Tuning a minibinder against a Lokiarchaeota flavin reductase like protein

The surface this binder covers is an exposed beta strand, the largely nonpolar face of the sheet beside it, and a neighboring helix and loop. It belongs to a flavin reductase like domain-containing protein from a Candidatus Lokiarchaeota archaeon. All structures and binding effects here are computed, so please don't take them for measurements.

Target sequence: MFSRNFIFLNTKMYCMKKEIKPFQLAEKSIKKNLILATKLDDKVNIMTLGWKTIGTLWSKPVWIVAVKPSRFTYDMINKSKDFTLHLFSKERSDVVDLSGMASGRNTDKIKELGLTLKKSNKVNTPLIEEAEISYECRIIHTAESGNNAEHRLYFGHILAAYAEEGLLN

Starting binder, 73 residues: MLPVKFSKEDKIFFEKALEIHSEAIKEYLSGKKKIEPEEFRFYMGLEGVTIIMYVEDGEIKLKMEKNDDLSFN

Computed backbone of the complex, before any changes:
């Protein structure tokens, strides 16, 4: 009685992530589009994030993320205190494609992609269980990217980072 | 200095990212902060490329690597 039914009930077990140091897998994460999640009130939204930096600022590990005012995320992240970032495997390119092309104003991306939200440990915005790498970030500063650039920059102090165990071998 | 042609938007973001990270570079170079060399790496994800700033043998180095994906912006 421990065969196929246990496997289906065990879908949450593939989320065996281990906490990692903020920079431990940074080179992997920076080279791919990430999924930025934000929460305002009871609404969670995701978008595909291409432009970002990671490094030490003010003696803290910081993700800096760029968000255009045209994105639905912009309205939410300006009113929230935190965000989460997620790297998906290449087999889930559907997540990156839909989250980059569809507006959260018109589409429940989380439902359409079959994603599972999990309570984060350090911030209010939830984690996405299906991601290979996740980051919990508290917004500690914002800035404009420049006169000719339309993005606003959000400085996320990395409070926790996680990766699937298979990435650590 | 860089062998890849950047768009105007890439150049603006790159210059802003360097400005923002200058404080961390200054802290590392001054010796006032105990930042390990591997923690002093920062990465700038641009259109199709990532620029990596790091310290090697007491010198600040840059390298460029191709991204796995096209950037969404």
């Amino acid at each position: 009685m421990f065969s196929r039914n246990f496997i289906f009930l065990n879908t949450k077990m593939y989320c065996m992530k281990k906490e990692i140091k903020p920079f431990q897998l940074a080179e992997k994460s920076i080279k791919k589009n990430l999924i930025l999640a934000t929460k305002l009130d009871d609404k969670v939204n995701i978008m595909t994030l291409g432009w970002k930096t990671i490094g030490t600022l003010w003696s803290k590990p910081v993700w800096i993320v760029a968000v255009k005012p045209s994105r639905f995320t912009y309205d939410m992240i300006n009113k929230s205190k935190d965000f989460t970032l997620h790297l998906f495997s290449k087999e889930r390119s559907d997540v990156v494609d839909l989250s980059g092309m569809a507006s959260g104003r018109n589409t429940d991306k989380i439902k359409e992609l079959g994603l599972t939200l999990k309570k984060s440990n350090k911030v209010n915005t939830p984690l996405i269980e299906e991601a290979e790498i996740s980051y919990e970030c508290r917004i500690i500063h914002t800035a404009e990217s420049g006169n000719n650039a339309e993005h606003r920059l959000y400085f996320g102090h990395i409070l926790a980072a996680y990766a699937e165990e298979g990435l650590l071998n | 200095m860089l062998p890849v042609k950047f768009s105007k938007e890439d150049k603006i973001f790159f210059e802003k990212a360097l400005e923002i990270h200058s404080e961390a570079i200054k802290e590392y170079l001054s010796g006032k902060k105990k930042i390990e060399p591997e923690e002093f790496r920062f990465y700038m994800g641009l259109e199709g490329v990532t620029i990596i700033m790091y310290v090697e043998d007491g010198e600040i180095k840059l390298k460029m690597e191709k991204n796995d994906d096209l950037s969404f912006n």

At the start, binder Tyr43 and Gly45 pair backbone to backbone with target Ile54 and Lys52. The binder's helix lays Phe13 and Ile20 on the sheet, and its tail runs past target Lys31 to Asn33. Each mutant is made from, and compared with, the best design so far, which I call the parent sequence.

For I35N, the model expects binding to fall. Binder Ile35 sits in a loop and only grazes target Thr56, and the mutant cannot be placed reliably. So light a contact hardly explains the loss, though the isoleucine may support its own loop.

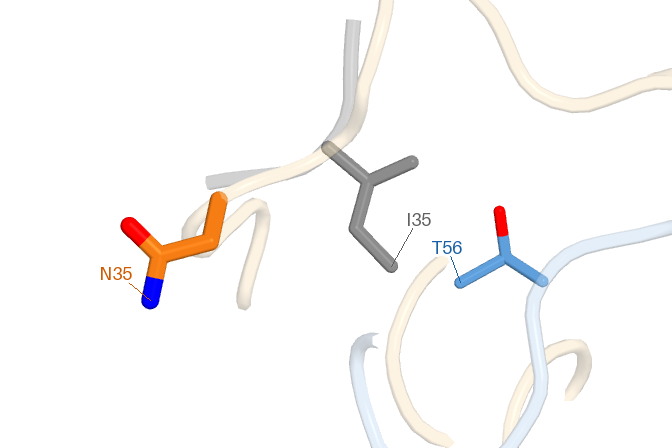
I35N near target Thr56, overlaid on the parent's pose, with the old side chain gray, the new one orange and target residues blue. The close-ups each come from a single predicted structure, whose polar contacts are dashed; the text goes by what most predictions agree on, which may be fewer bonds.

If the binder is given D10Y+F13E+E23D, it is predicted to bind worse. Of these helix residues, Asp10 brushes target Trp51, Glu23 has no lasting contact, and Phe13 rests against target Trp51, Lys52, Thr53 and Leu153. No dependable complex emerges. I suspect the charge replacing that ring, but the changes are not separated.

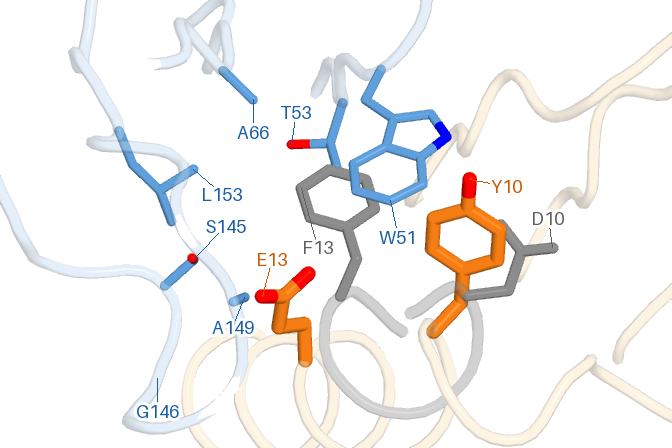
F13E and D10Y on the parent's pose, with target Trp51, Thr53 and Leu153.

My guess from the model is that F42E weakens binding. Phe42, on the binder's pairing strand, lightly touches target Ile54 and Gly55, while the mutant's placement is uncertain. A carboxylate is probably costly where the paired strands exclude water.

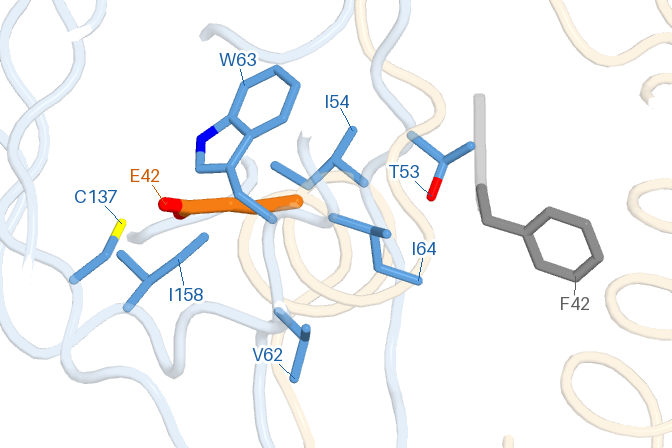
F42E on the parent's pose, with target Thr53, Ile54 and Ile64.

With I20L, binding is expected to drop. Ile20 on the binder's helix nestles against target Leu57, Ile64 and Phe155, and leucine yields no trustworthy pose. Both are hydrophobic and equal in size, so the patch seems sensitive to where the side chain branches.

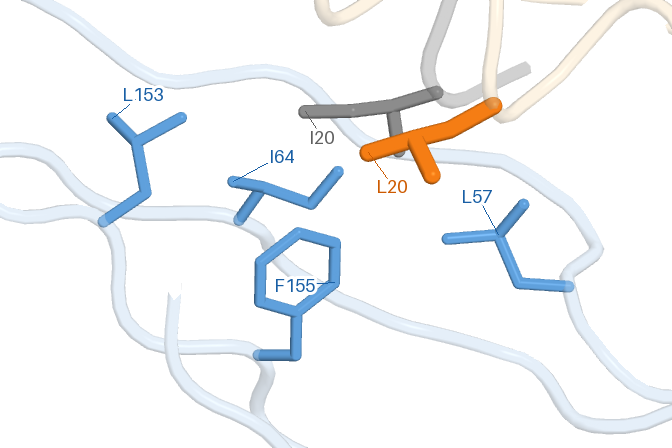
I20L with target Leu57, Ile64, Leu153 and Phe155.

Given N67V, the binder is predicted to hold the target less well. Asn67 in its tail lies against target Lys31, and the valine version has no clear docking position. A polar residue that tolerates turns may suit this spot better.

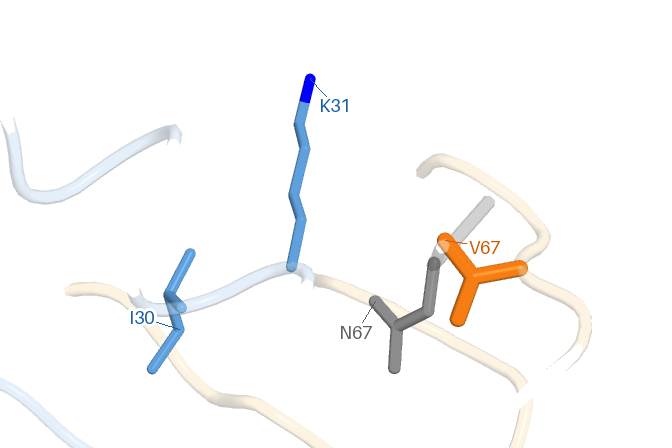
N67V beside target Ile30 and Lys31.

My reading of the prediction is that E23A leaves binding about unchanged. Neither glutamate nor alanine at this helix position keeps in contact with the target, and the parent sequence stays as it is.

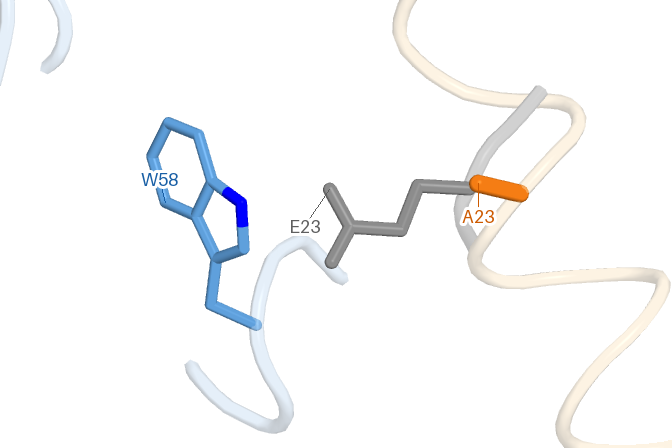
E23A with target Trp58.

For M44I, the model expects binding to rise sharply. Met44 on the binder's pairing strand leans on target Thr53, whereas isoleucine only skims target Ile30, Lys52 and Thr53. Binder Ala17 now settles against that threonine. A beta-branched residue may steady the strand and leave room for the helix to close in. This mutant becomes the parent sequence.

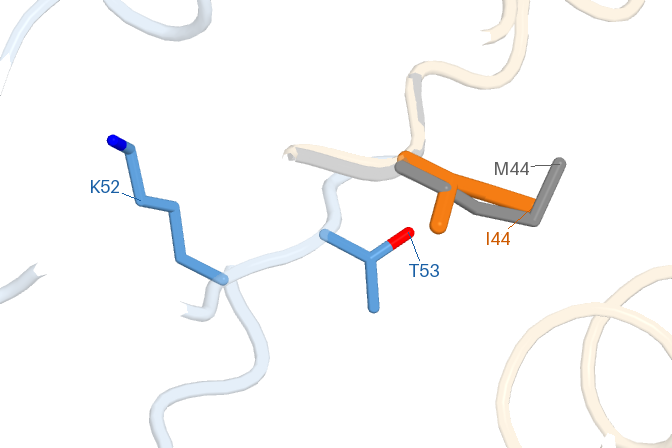
M44I with target Lys52 and Thr53.

If the binder is given A17D+Y28H+N67Q, it is expected to bind far worse. In the parent sequence, helix residues Ala17 and Tyr28 meet target Thr53 and Thr56 respectively, and the tail's Asn67 meets target Lys31. The mutant cannot be positioned with confidence. Burying aspartate at 17 is a plausible cause, though any of the three could contribute.

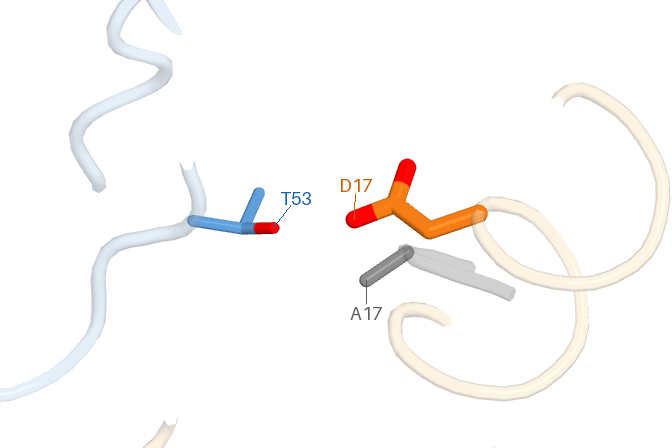
A17D on the parent's pose, beside target Thr53.

My guess is that F42L weakens modelled binding. Binder Phe42 by now lies against target Gly55 and Thr56, while leucine only brushes target Thr53 to Gly55. Binder Lys16 and Ile44 gain packing, but target Thr53 loses its contact with binder Ala17 and its hydrogen bond to the backbone of binder Tyr43. The flat ring may seat the strand better.

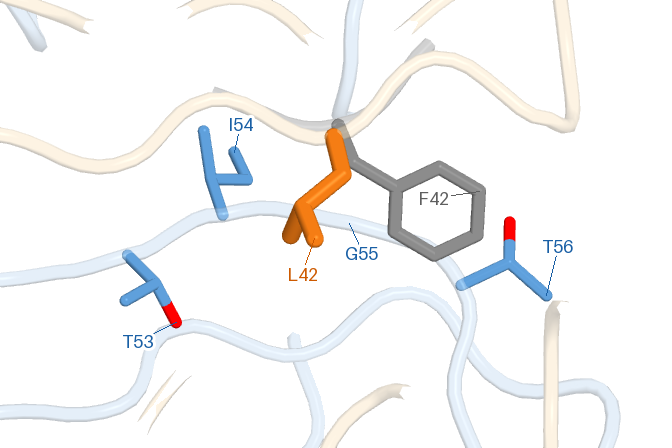
F42L along target Thr53, Ile54, Gly55 and Thr56.

For K16R+F42M+I44K, predicted binding falls steeply. Binder Lys16 is only lightly engaged, near target Glu144, Ser145 and Leu153. The strand changes remove the Phe42 ring and put a positive charge where Ile44 approaches target Lys52. That charge could be the trouble, but the changes come together and give no reliable structure.

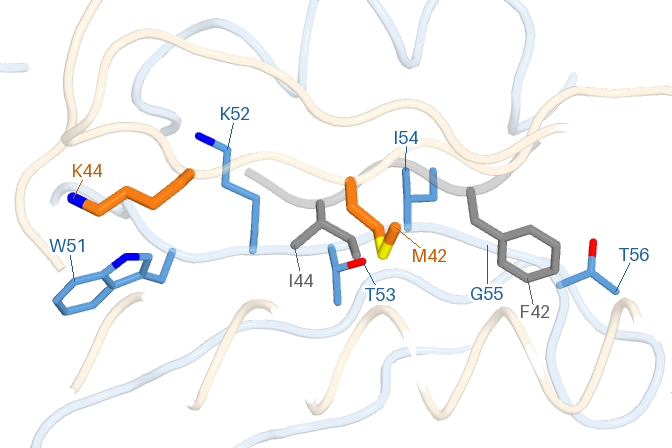
F42M and I44K on the parent's pose, along target Trp51 to Thr56.

Given E9D+F42M+G45E, the binder is predicted to bind much worse. Its Asp9 keeps the contact with target Trp51 but sits near the like charge of target Glu150, and its Met42 makes only glancing contact. Binder Gly45 pairs with the backbone of target Lys52, whereas glutamate gives that up and meets target Ile30. Binder Phe40 and Arg41 pick up target Thr56, but binder Thr50, Glu65 and Asp68 lose contacts with target Ile30 and Lys31. A side chain at 45 may shift the strand, although no mutant tests it alone.

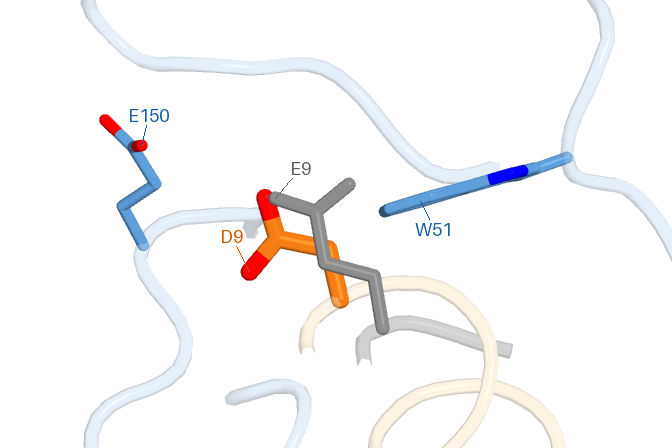
E9D with target Trp51 and Glu150.

Going by the model, my guess is that A24N strengthens binding. Ala24 on the binder's helix scarcely reaches target Thr56 and Leu57, while asparagine hydrogen bonds to the Thr56 backbone. Binder Lys16 also gains target Leu153, though binder Phe42 loses its packing. The amide seems to give an available backbone group a partner, and the change is carried forward.

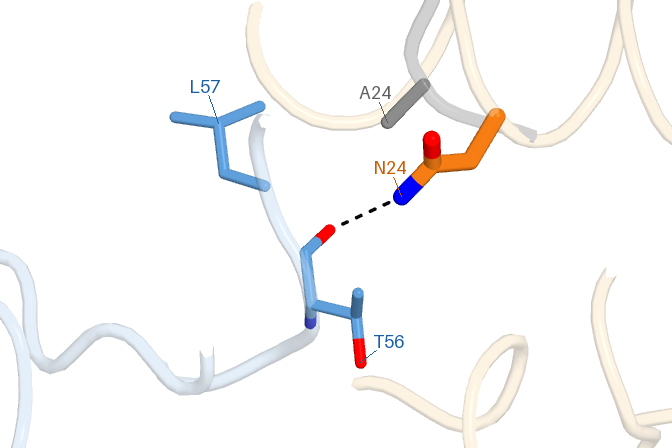
A24N with target Thr56 and Leu57.

For I12A+S71V+N73Y, the model expects binding to rise. Binder position 12 stays marginal, near target Ser145. In the parent sequence, tail residues Ser71 and Asn73 have no persistent contact. Now the Val71 backbone bonds to target Asn33, and Tyr73 lies against target Thr48, Gly100 and Met101, hydrogen bonding to target Asp97 and, through its backbone, target Lys68. Binder Leu70 takes over contacts at target Lys32 and Asn33 from its neighbors. Tyrosine's ring and hydroxyl look well suited to this mixed surface, but the credit belongs to the set, and all three enter the parent sequence.

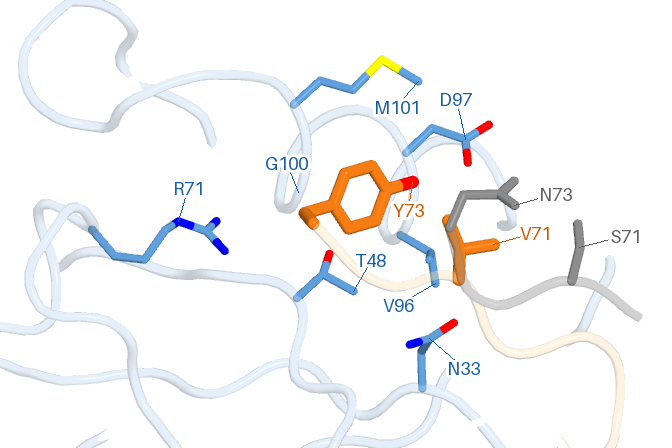
N73Y and S71V with target Asn33, Thr48, Asp97, Gly100 and Met101, the old binder laid onto the new pose.

If the binder is given K33I, it is expected to bind worse. Its loop residue Lys33 has no stable contact, and isoleucine just grazes target Ser59. The contacts don't explain the drop, though an exposed loop may prefer a polar residue.

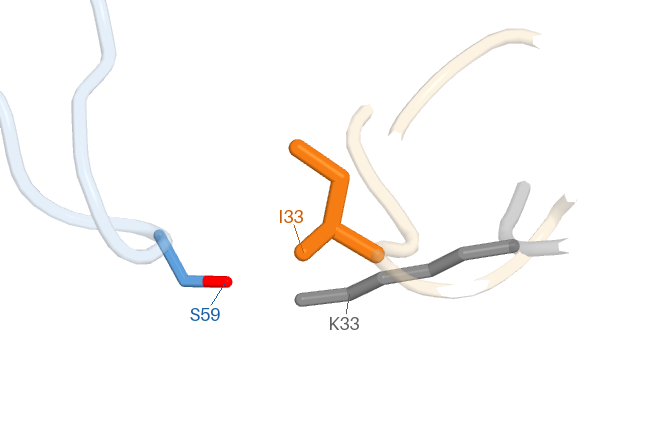
K33I near target Ser59, the old binder laid onto the new pose.

My reading is that A17M greatly weakens predicted binding. Methionine on the binder's helix keeps alanine's contact with target Thr53 and adds target Ile64, but binder His21 loses its hydrogen bond to Thr53. The space probably fits only a small residue, which agrees with the mutant containing A17D.

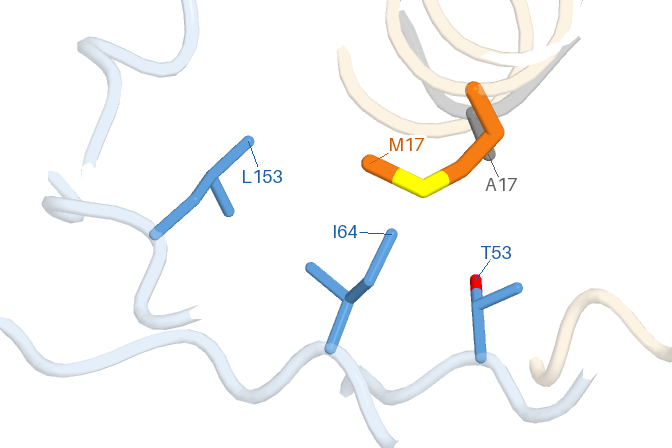
A17M with target Thr53, Ile64 and Leu153.

For E39D, the model expects binding to hold about level. This binder loop position goes from a faint touch on target Thr56 to a backbone hydrogen bond, and binder Ile52 gains target Glu27. The added contacts bring no clear benefit, so the change is not kept.

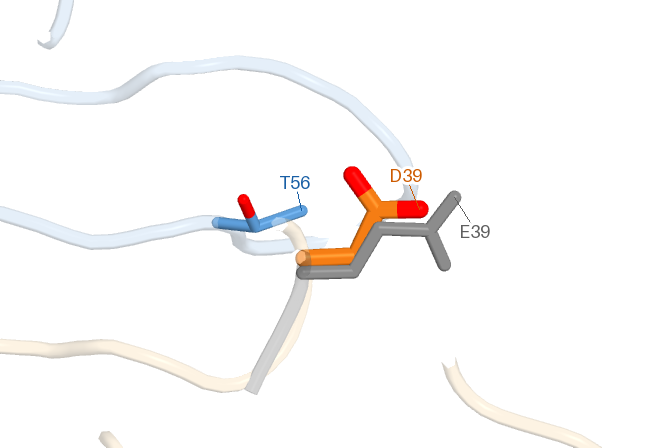
E39D beside target Thr56.

The best design overall carries I12A+A24N+M44I+S71V+N73Y. It is predicted to bind far better than the start, with a confidently modelled interface.

Final binder: MLPVKFSKEDKAFFEKALEIHSENIKEYLSGKKKIEPEEFRFYIGLEGVTIIMYVEDGEIKLKMEKNDDLVFY

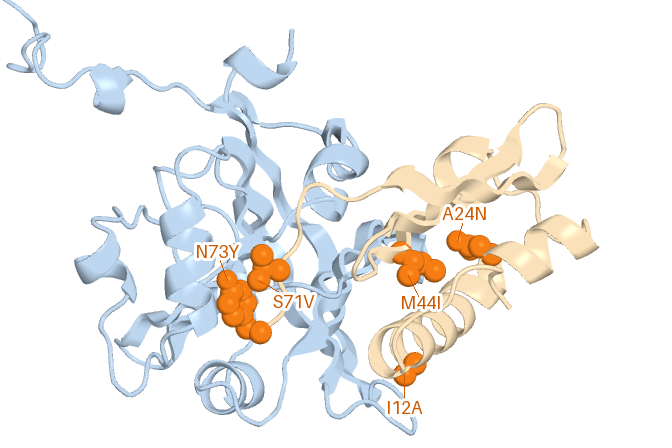
The final complex, target pale blue and binder pale orange, with side chains that differ from the start as orange spheres.

For this target, the predictions favor a binder strand that pairs with target Lys52 to Ile54, with phenylalanine at 42, tyrosine at 43, isoleucine at 44 and probably glycine at 45. On the binder's helix they favor Phe13 and Ile20 against the nonpolar sheet, a small Ala17 and a hydrogen-bonding His21 at target Thr53, and Asn24 reaching the backbone of target Thr56. In the tail they favor Asn67 beside target Lys31, plus Val71 and Tyr73, which are tested only together with Ala12. They argue against bulk at binder position 17, leucine at 20, losing the ring at 42, and loop swaps like K33I or I35N. New charges at 13, 17, 42, 44 or 45 also look best avoided, though only the one at 42 is tested alone.